Scientist: The target is large ribosomal subunit protein eL18 from Picrophilus torridus: MSVKVEKKTDSYLKDTIQKLLERSRESGSVFWRDIAIRLSSSRKNYATVNLGKLQRIASDDDIIVIPGYLLSSGVFNKKIKVSAFKISEKALKKLNDAGSEFVNLVDLASENPKGTNIKIIR

The starting antibody Fv, numbered sequentially along each chain, is: VH: QVQLVQSGAEVKKPGASVKVSCKASGYDFIFFAINWMRQAPGQGLEWMGWIRVYTGKAKYADKFQGRVTFTLDTSISTAYMELSRLRSDDTAVYYCARMDFVRSALLYWGQGTLVTVSS VL: DVVMTQSPLSLPVTLGQPASISCRSSQSLINSKGDNRLHWYLQKPGQSPQLLIYKASNLLSGVPDRFSGSGSGTDFTLKISRVEAEDVGVYYCMQNFTDPYTFGQGTKLEIK

In silico complex, binder last:
Amino acid sequence: MSVKVEKKTDSYLKDTIQKLLERSRESGSVFWRDIAIRLSSSRKNYATVNLGKLQRIASDDDIIVIPGYLLSSGVFNKKIKVSAFKISEKALKKLNDAGSEFVNLVDLASENPKGTNIKIIR
Amino acid sequence: QVQLVQSGAEVKKPGASVKVSCKASGYDFIFFAINWMRQAPGQGLEWMGWIRVYTGKAKYADKFQGRVTFTLDTSISTAYMELSRLRSDDTAVYYCARMDFVRSALLYWGQGTLVTVSS
Amino acid sequence: DVVMTQSPLSLPVTLGQPASISCRSSQSLINSKGDNRLHWYLQKPGQSPQLLIYKASNLLSGVPDRFSGSGSGTDFTLKISRVEAEDVGVYYCMQNFTDPYTFGQGTKLEIK
Repeated sequence: MSVKVEKKTDSYLKDTIQKLLERSRESGSVFWRDIAIRLSSSRKNYATVNLGKLQRIASDDDIIVIPGYLLSSGVFNKKIKVSAFKISEKALKKLNDAGSEFVNLVDLASENPKGTNIKIIR
Repeated sequence: QVQLVQSGAEVKKPGASVKVSCKASGYDFIFFAINWMRQAPGQGLEWMGWIRVYTGKAKYADKFQGRVTFTLDTSISTAYMELSRLRSDDTAVYYCARMDFVRSALLYWGQGTLVTVSS
Repeated sequence: DVVMTQSPLSLPVTLGQPASISCRSSQSLINSKGDNRLHWYLQKPGQSPQLLIYKASNLLSGVPDRFSGSGSGTDFTLKISRVEAEDVGVYYCMQNFTDPYTFGQGTKLEIK
């Protein structure tokens, strides 16, 4: 199963980690540092979450962070806000068709540096 | 820093069309919808609709359905609003805005574009 | 459509005195998480609207703490504990609970 690279190549991961650490230092919260640490490990340790799992465990209006990949398998009709390291094209389309929203980790961290009221799903 | 920069003021005659641009920077353009509002002189704000950038799907307020079209050029991170069959009561300042993801409120606004419709 | 009704529409206030603006919606604005999808904006003369308070009571970072928001469901209030000259402009409540998003008529705050 392939995961679509959102920004693409080698430097995207490094830039993401650096910026998440920066947001954590600036806010004094460990939330984004924890996410950055998870992304610093081997890629086979990243979370892999399908939309079917989000359908089962998320509630409408949740803000969700996935430290890894969001994939498209399963029925999805929840109205939530999701962020992940990467998202497949099909998952993004399904999210948007359901009225849900996606944002990359760095943009979410900029808007919520303390990570308040965010649910982590692995 | 999120920024939305709109095109300059326009003067149009009744029956013409106008196309206002909204160039985004400081964030990943494809993940956010662009909302459009207008404000007639001396009057309140009115929501015209939104467009989701990734899907190109738009929602229009009923009042504007059939006269307004939202389009995109993702290669230059720009959204467009085109209003056709202009009338004098379409004279207004037109705004683009983006919602803050976490706060769920329109936090980032363009500077506004005055469109004047007169004979 | 959700109708948002503000009062007063004109609010002359003496510097240093409190101000209060009411906003009523034609239906409840509470989502499934208990958040009120009601937001307050200030539009200073010649400027774009700027967000002051989101989800009824949450003060945006950088907005002075003399501003506060309260209320739930259908009845909401914006308060300024001590009005300053920089507070002049038109205040709008706005709901984004459901499409179409709608604004109140605006309350013009002036120093008298």

Colleague: All structures and binding effects here are computed predictions, not experimental measurements.

Scientist: What does heavy V102T/R103L do in CDR-H3?

Colleague: It is expected to enhance affinity slightly, and becomes the baseline. Threonine, similar in shape to valine, keeps the packing against target I63 and N112. Leucine gives up arginine's hydrogen bond to the target E111 backbone, so the contacts don't explain the gain.

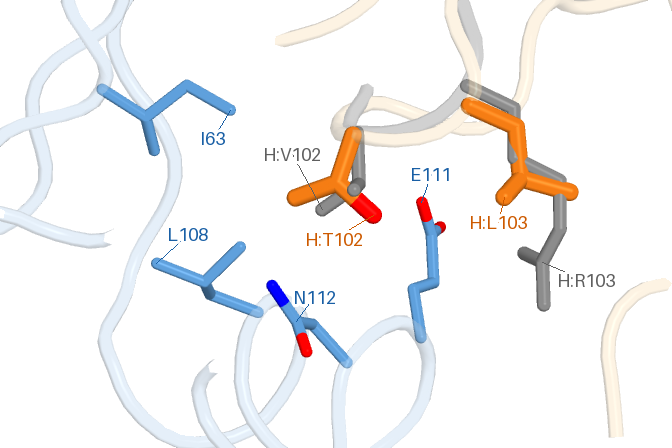
Heavy V102T/R103L near target I63, E111 and N112, with old side chains gray, new ones orange and target residues blue. Throughout, dashed lines are the polar contacts of just the one model drawn; the text counts only contacts that most of the models share.

Scientist: And heavy Y27K/F32I with light S32N?

Colleague: Predicted affinity is far lower, with no reliable placement of the antibody. In the baseline, heavy F32 rests on target V103, heavy Y27 grazes target D107, and light S32 hydrogen-bonds to target D61. Disturbing any of these could be responsible.

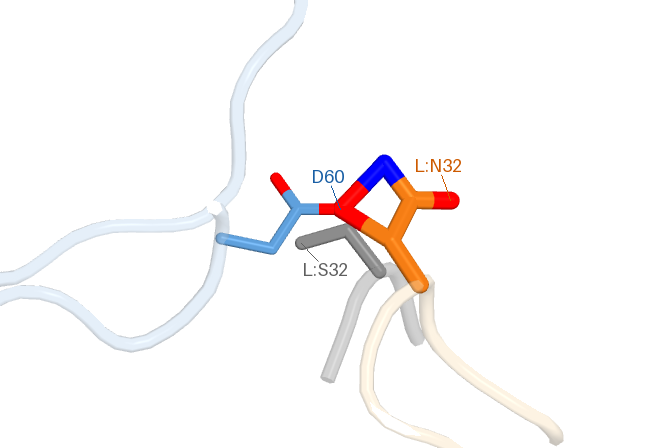
Light S32N near target D60, with the old binder overlaid on the new pose.

Scientist: How about heavy T55V with light N31Y?

Colleague: The modelled interface deteriorates. Valine adds target K93 to the existing N96 contact, and tyrosine leans on target D61. However, light K33 loses its packing and its salt bridge to target D62, which may outweigh those additions.

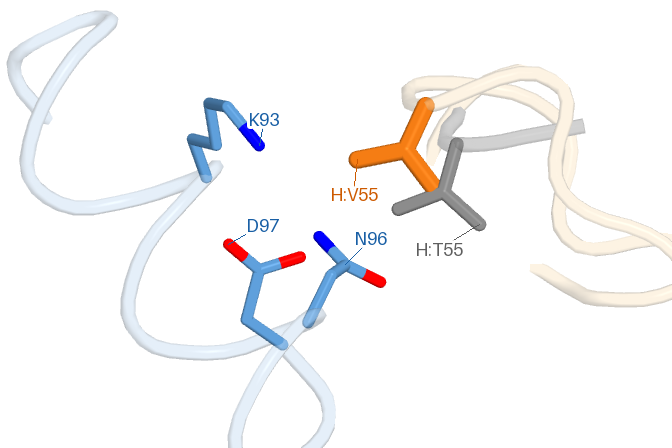
Heavy T55V beside target K93, N96 and D97.

Scientist: What happens with heavy Y27N/D100H?

Colleague: It is predicted to destabilize the complex greatly. The original tyrosine skims target D107, while the aspartate sits against the similarly charged target E111. Removing that charge looks reasonable, but this mutant's pose is too uncertain to interpret.

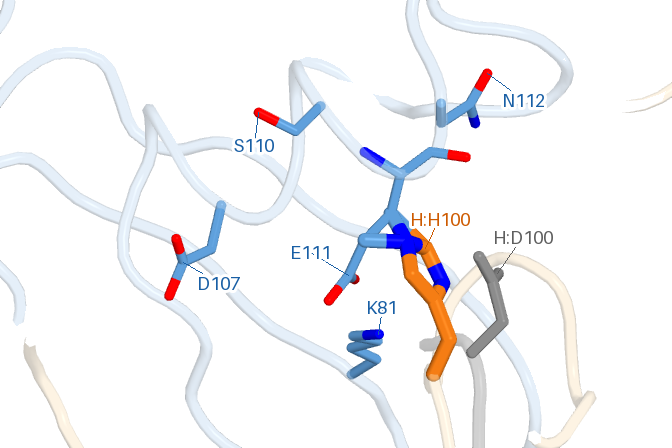
Heavy D100H near target K81, D107 and E111.

Scientist: And heavy F31N/F32Y/R52E?

Colleague: This is expected to reduce affinity sharply, and no dependable pose emerges. The two CDR-H1 phenylalanines cover target F102 and V103 between them, so more polar replacements may suit that patch poorly. The CDR-H2 charge reversal could also contribute.

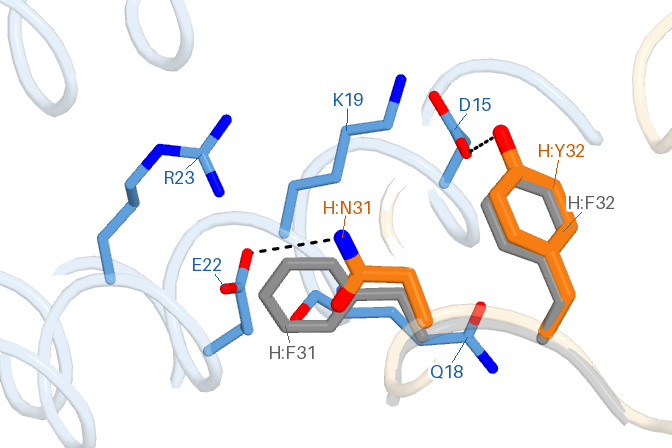
Heavy F31N/F32Y near target Q18, K19 and E22, with the old binder overlaid on the new pose.

Scientist: What about heavy D28L/T102A?

Colleague: Predicted affinity is much lower, and the binding geometry is unresolved. Alanine offers less surface than threonine for packing against target I63 and N112. Heavy D28 bonds to target D107 through its backbone, leaving leucine's effect unclear.

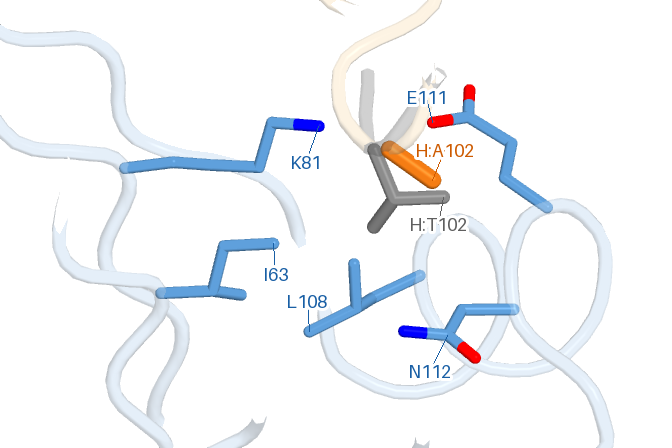
Heavy T102A near target I63, L108 and N112.

Scientist: Suppose we swap aromatics, with heavy F31Y/Y54F?

Colleague: That is predicted to weaken binding greatly. Baseline heavy F31 lies on target F102 and V103, and heavy Y54 on target L92. Each mutation changes only a hydroxyl, and without a credible pose the loss is unexplained.

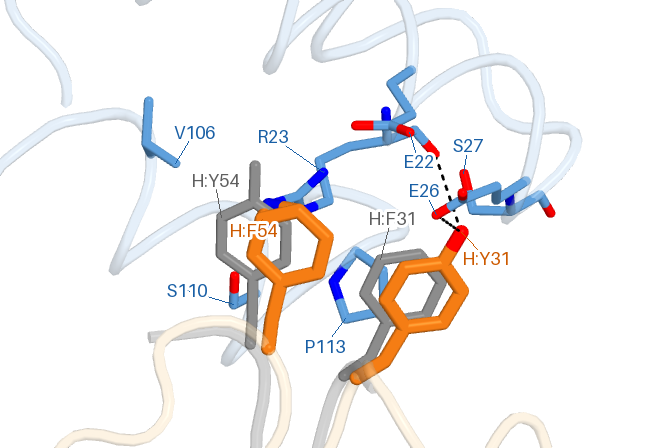
Heavy F31Y/Y54F near target E22, R23 and E26, with the old binder overlaid on the new pose.

Scientist: How does heavy R52Y/Y54I with light N31K fare?

Colleague: The modelled interface deteriorates badly, leaving no trustworthy arrangement. Isoleucine removes the ring that meets target L92, a possible cause. The other replaced residues make only glancing contacts, but their effects can't be separated.

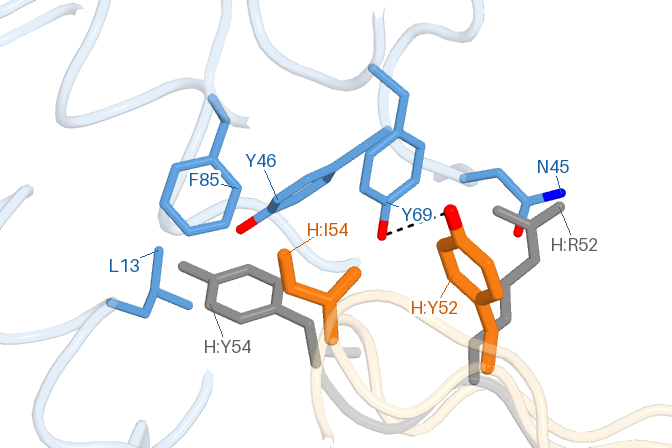
Heavy R52Y/Y54I near target Y46, Y69 and F85, with the old binder overlaid on the new pose.

Scientist: And heavy F31Y/A33P/R52Y?

Colleague: Predicted affinity is lower. Heavy Y31 adds packing on target L92, and proline makes no lasting contact. Heavy Y52 hydrogen-bonds to target N96, but heavy T55 loses its hold there, so the new contact may merely displace an old one.

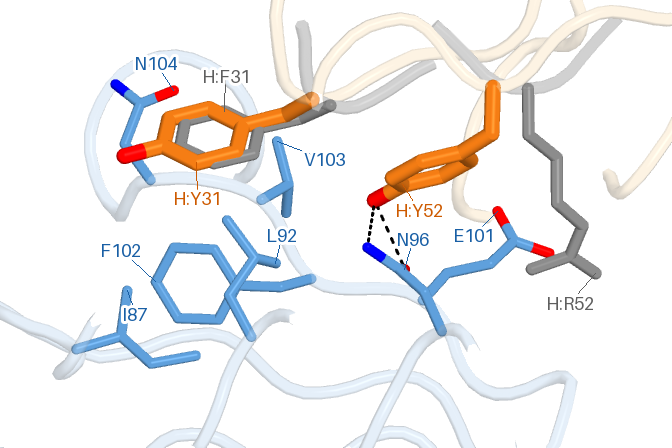
Heavy F31Y/R52Y beside target L92, N96, F102 and V103.

Scientist: What do larger rings do, in heavy T102Y with light N31W?

Colleague: They are expected to reduce affinity severely. The threonine fits against target I63 and N112, and the asparagine brushes target D61. Crowding at either site is plausible, though the new pose is too doubtful to tell.

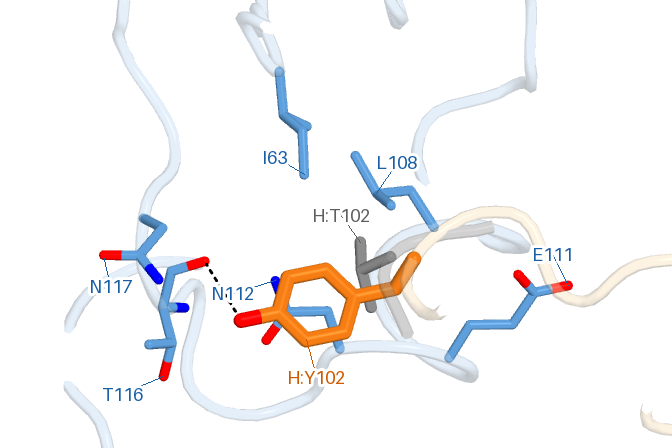
Heavy T102Y near target I63, L108 and N112.

Scientist: What about heavy F32Y/D100N?

Colleague: Predicted affinity is about unchanged, so the baseline stays. Tyrosine keeps target V103 and hydrogen-bonds to target E111, while asparagine removes the like-charge pairing there. Heavy F101 loses contact with target F102, perhaps offsetting those gains.

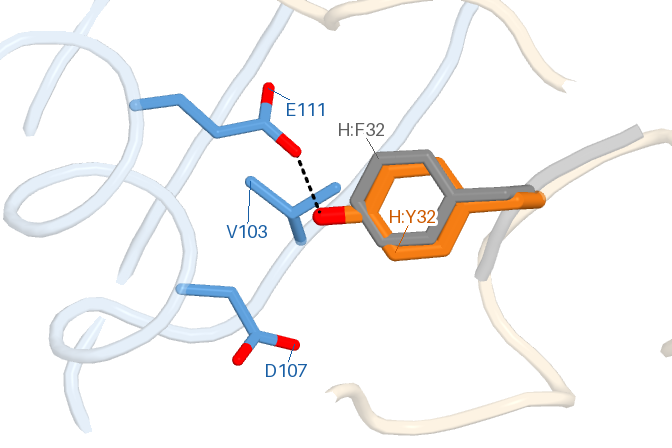
Heavy F32Y beside target V103, D107 and E111.

Scientist: And heavy R52T/Y54H/T102N?

Colleague: This mutant is predicted to destabilize the complex heavily, and can't be placed with confidence. Histidine and asparagine may be poorer partners for hydrophobic target L92 and I63, respectively, though neither mutation is isolated.

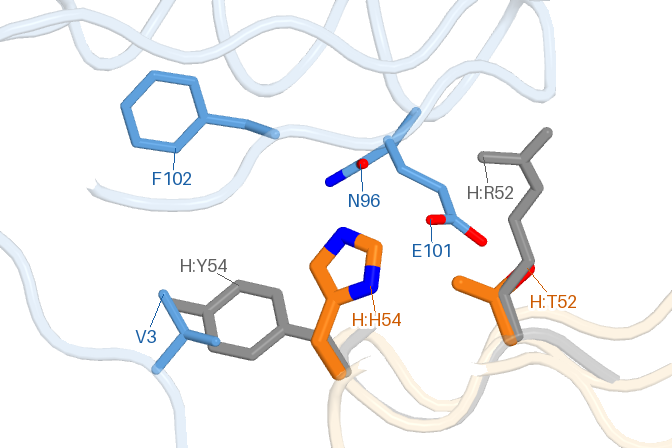
Heavy R52T/Y54H near target N96, E101 and F102, with the old binder overlaid on the new pose.

Scientist: What if the aromatic swap returns as heavy F31Y/Y54F/S104D?

Colleague: Predicted affinity is far below the baseline's, again without a reliable pose. Aspartate replaces a serine that hydrogen-bonds to target K81. Since the swap fares similarly without it, this says little about the aspartate.

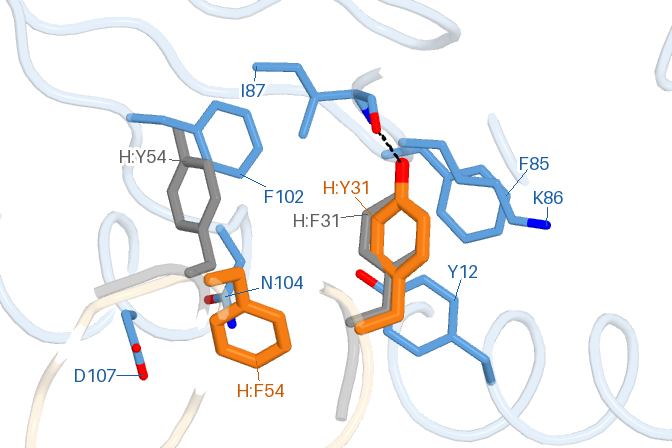
Heavy F31Y/Y54F near target F85, I87 and F102, with the old binder overlaid on the new pose.

Scientist: How about heavy D28T/A33P/Y54F?

Colleague: The modelled interface improves, and all three carry forward. Threonine keeps the backbone bond to target D107 and adds side-chain hydrogen bonds to target N104 and D107. Proline meets target E101, which now forms a salt bridge with heavy R52. Phenylalanine extends the target L92 contact to K93. Replacing an acid beside target D107 plausibly helps, but no single mutation can take the credit.

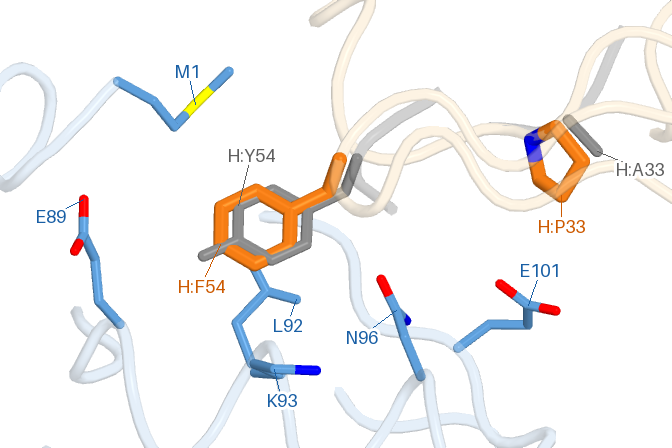
Heavy A33P/Y54F beside target L92, K93 and E101.

Scientist: What does heavy D100H/S104D do?

Colleague: It is predicted to strengthen binding, making this the baseline. Histidine removes the negative charge beside target E111 and hydrogen-bonds to its backbone. Aspartate turns serine's hydrogen bond with target K81 into a salt bridge. Better charge matching seems the likely reason. Both mutations also appear in much poorer mutants, with different partners and a different baseline.

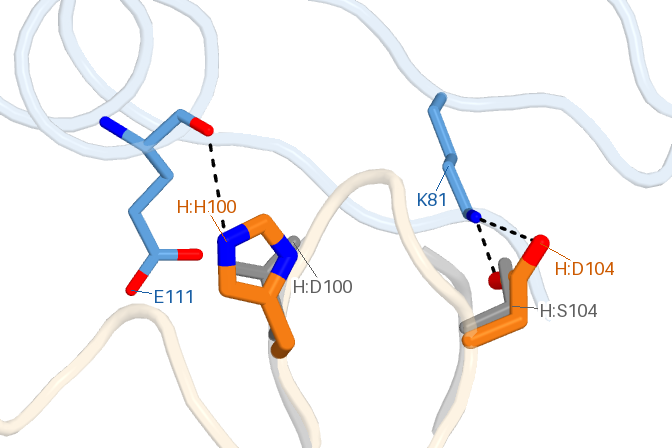
Heavy D100H/S104D beside target K81 and E111.

Scientist: And heavy F101Y/Y108K, also in CDR-H3?

Colleague: That pair is expected to reduce affinity. Heavy Y101 keeps phenylalanine's contacts and adds hydrogen bonds to the backbone of target V82 and E101. However, heavy K108 loses a faint contact with target E111, and heavy F31 leaves target L92. Those losses, or the cost of burying a hydroxyl, may outweigh the new bonds.

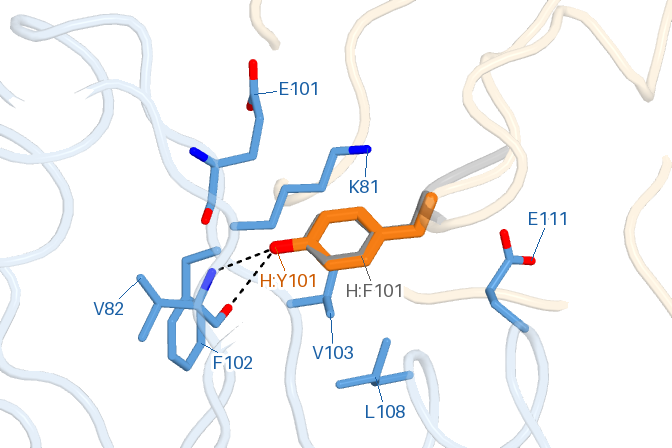
Heavy F101Y among target K81, V82, E101 and L108.

Scientist: What about heavy F31Y with light D99E?

Colleague: Predicted affinity is essentially level, and neither is kept. Tyrosine covers the same target residues as phenylalanine: L92, F102, V103 and N104. Neither acid in CDR-L3 steadily reaches the target.

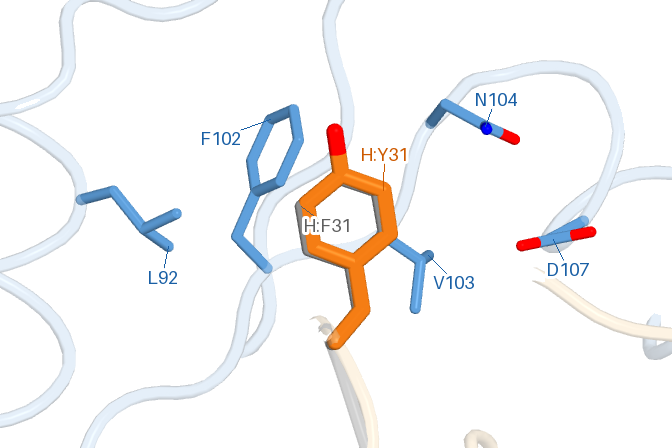
Heavy F31Y against target L92, F102, V103 and N104.

Scientist: And heavy F31N with light K33Y/R37H?

Colleague: The modelled interface deteriorates sharply. Asparagine keeps target V103 and bonds to D107, but abandons target L92, F102 and N104. Light Y33 trades the salt bridge with target D62 for a hydrogen bond, while light position 37 stays out of contact. Heavy R52 also loses its bridge to target E101. Lost packing and charge pairing probably both matter.

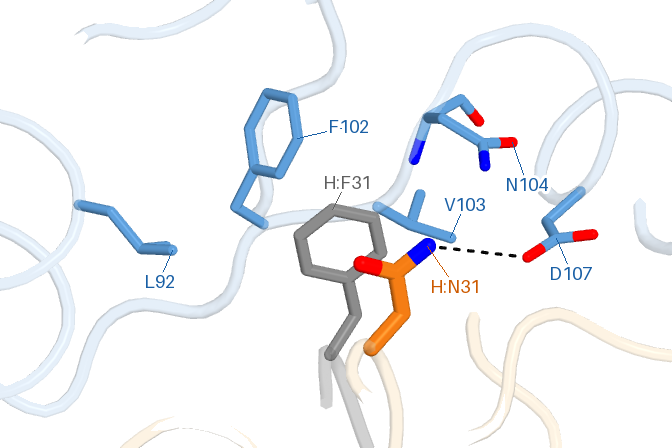
Heavy F31N near target F102, V103 and D107.

Scientist: Which design comes out best overall?

Colleague: Heavy D28T/A33P/Y54F/D100H/V102T/R103L/S104D, with the light chain unchanged. Its interface is confidently modelled, and predicted affinity is far higher than at the start: VH: QVQLVQSGAEVKKPGASVKVSCKASGYTFIFFPINWMRQAPGQGLEWMGWIRVFTGKAKYADKFQGRVTFTLDTSISTAYMELSRLRSDDTAVYYCARMHFTLDALLYWGQGTLVTVSS VL: DVVMTQSPLSLPVTLGQPASISCRSSQSLINSKGDNRLHWYLQKPGQSPQLLIYKASNLLSGVPDRFSGSGSGTDFTLKISRVEAEDVGVYYCMQNFTDPYTFGQGTKLEIK

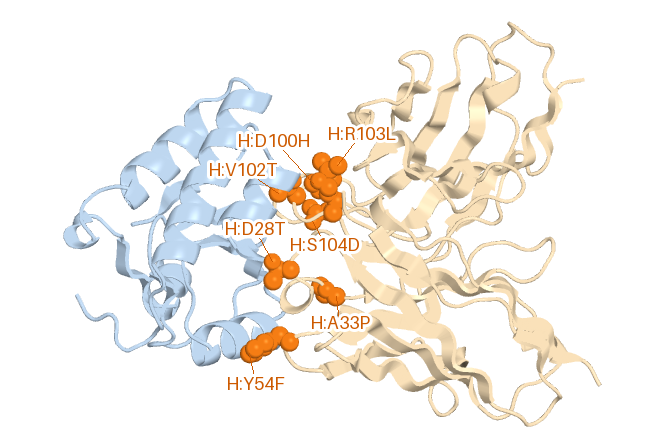
The final complex, with the target pale blue, the binder pale orange and changed side chains as orange spheres.

Scientist: So what does this target want from a binder?

Colleague: The predictions favor an aromatic core, with heavy F31, F32 and F101 around target V103, and heavy F54 against target L92 and K93. Around it, they favor complementary charges: heavy R52, R98 and D104 facing target E101, E111 and K81, respectively, and light K33 facing target D62. Small hydrogen-bonding side chains suit heavy 28 and light 32, histidine suits heavy 100, and compact, branched threonine fits heavy 102.

They argue against shrinking heavy F31, putting large rings at light 31, or giving up salt bridges for extra contacts. Because the mutations come in groups, these preferences are inferences and may depend on the surrounding sequence.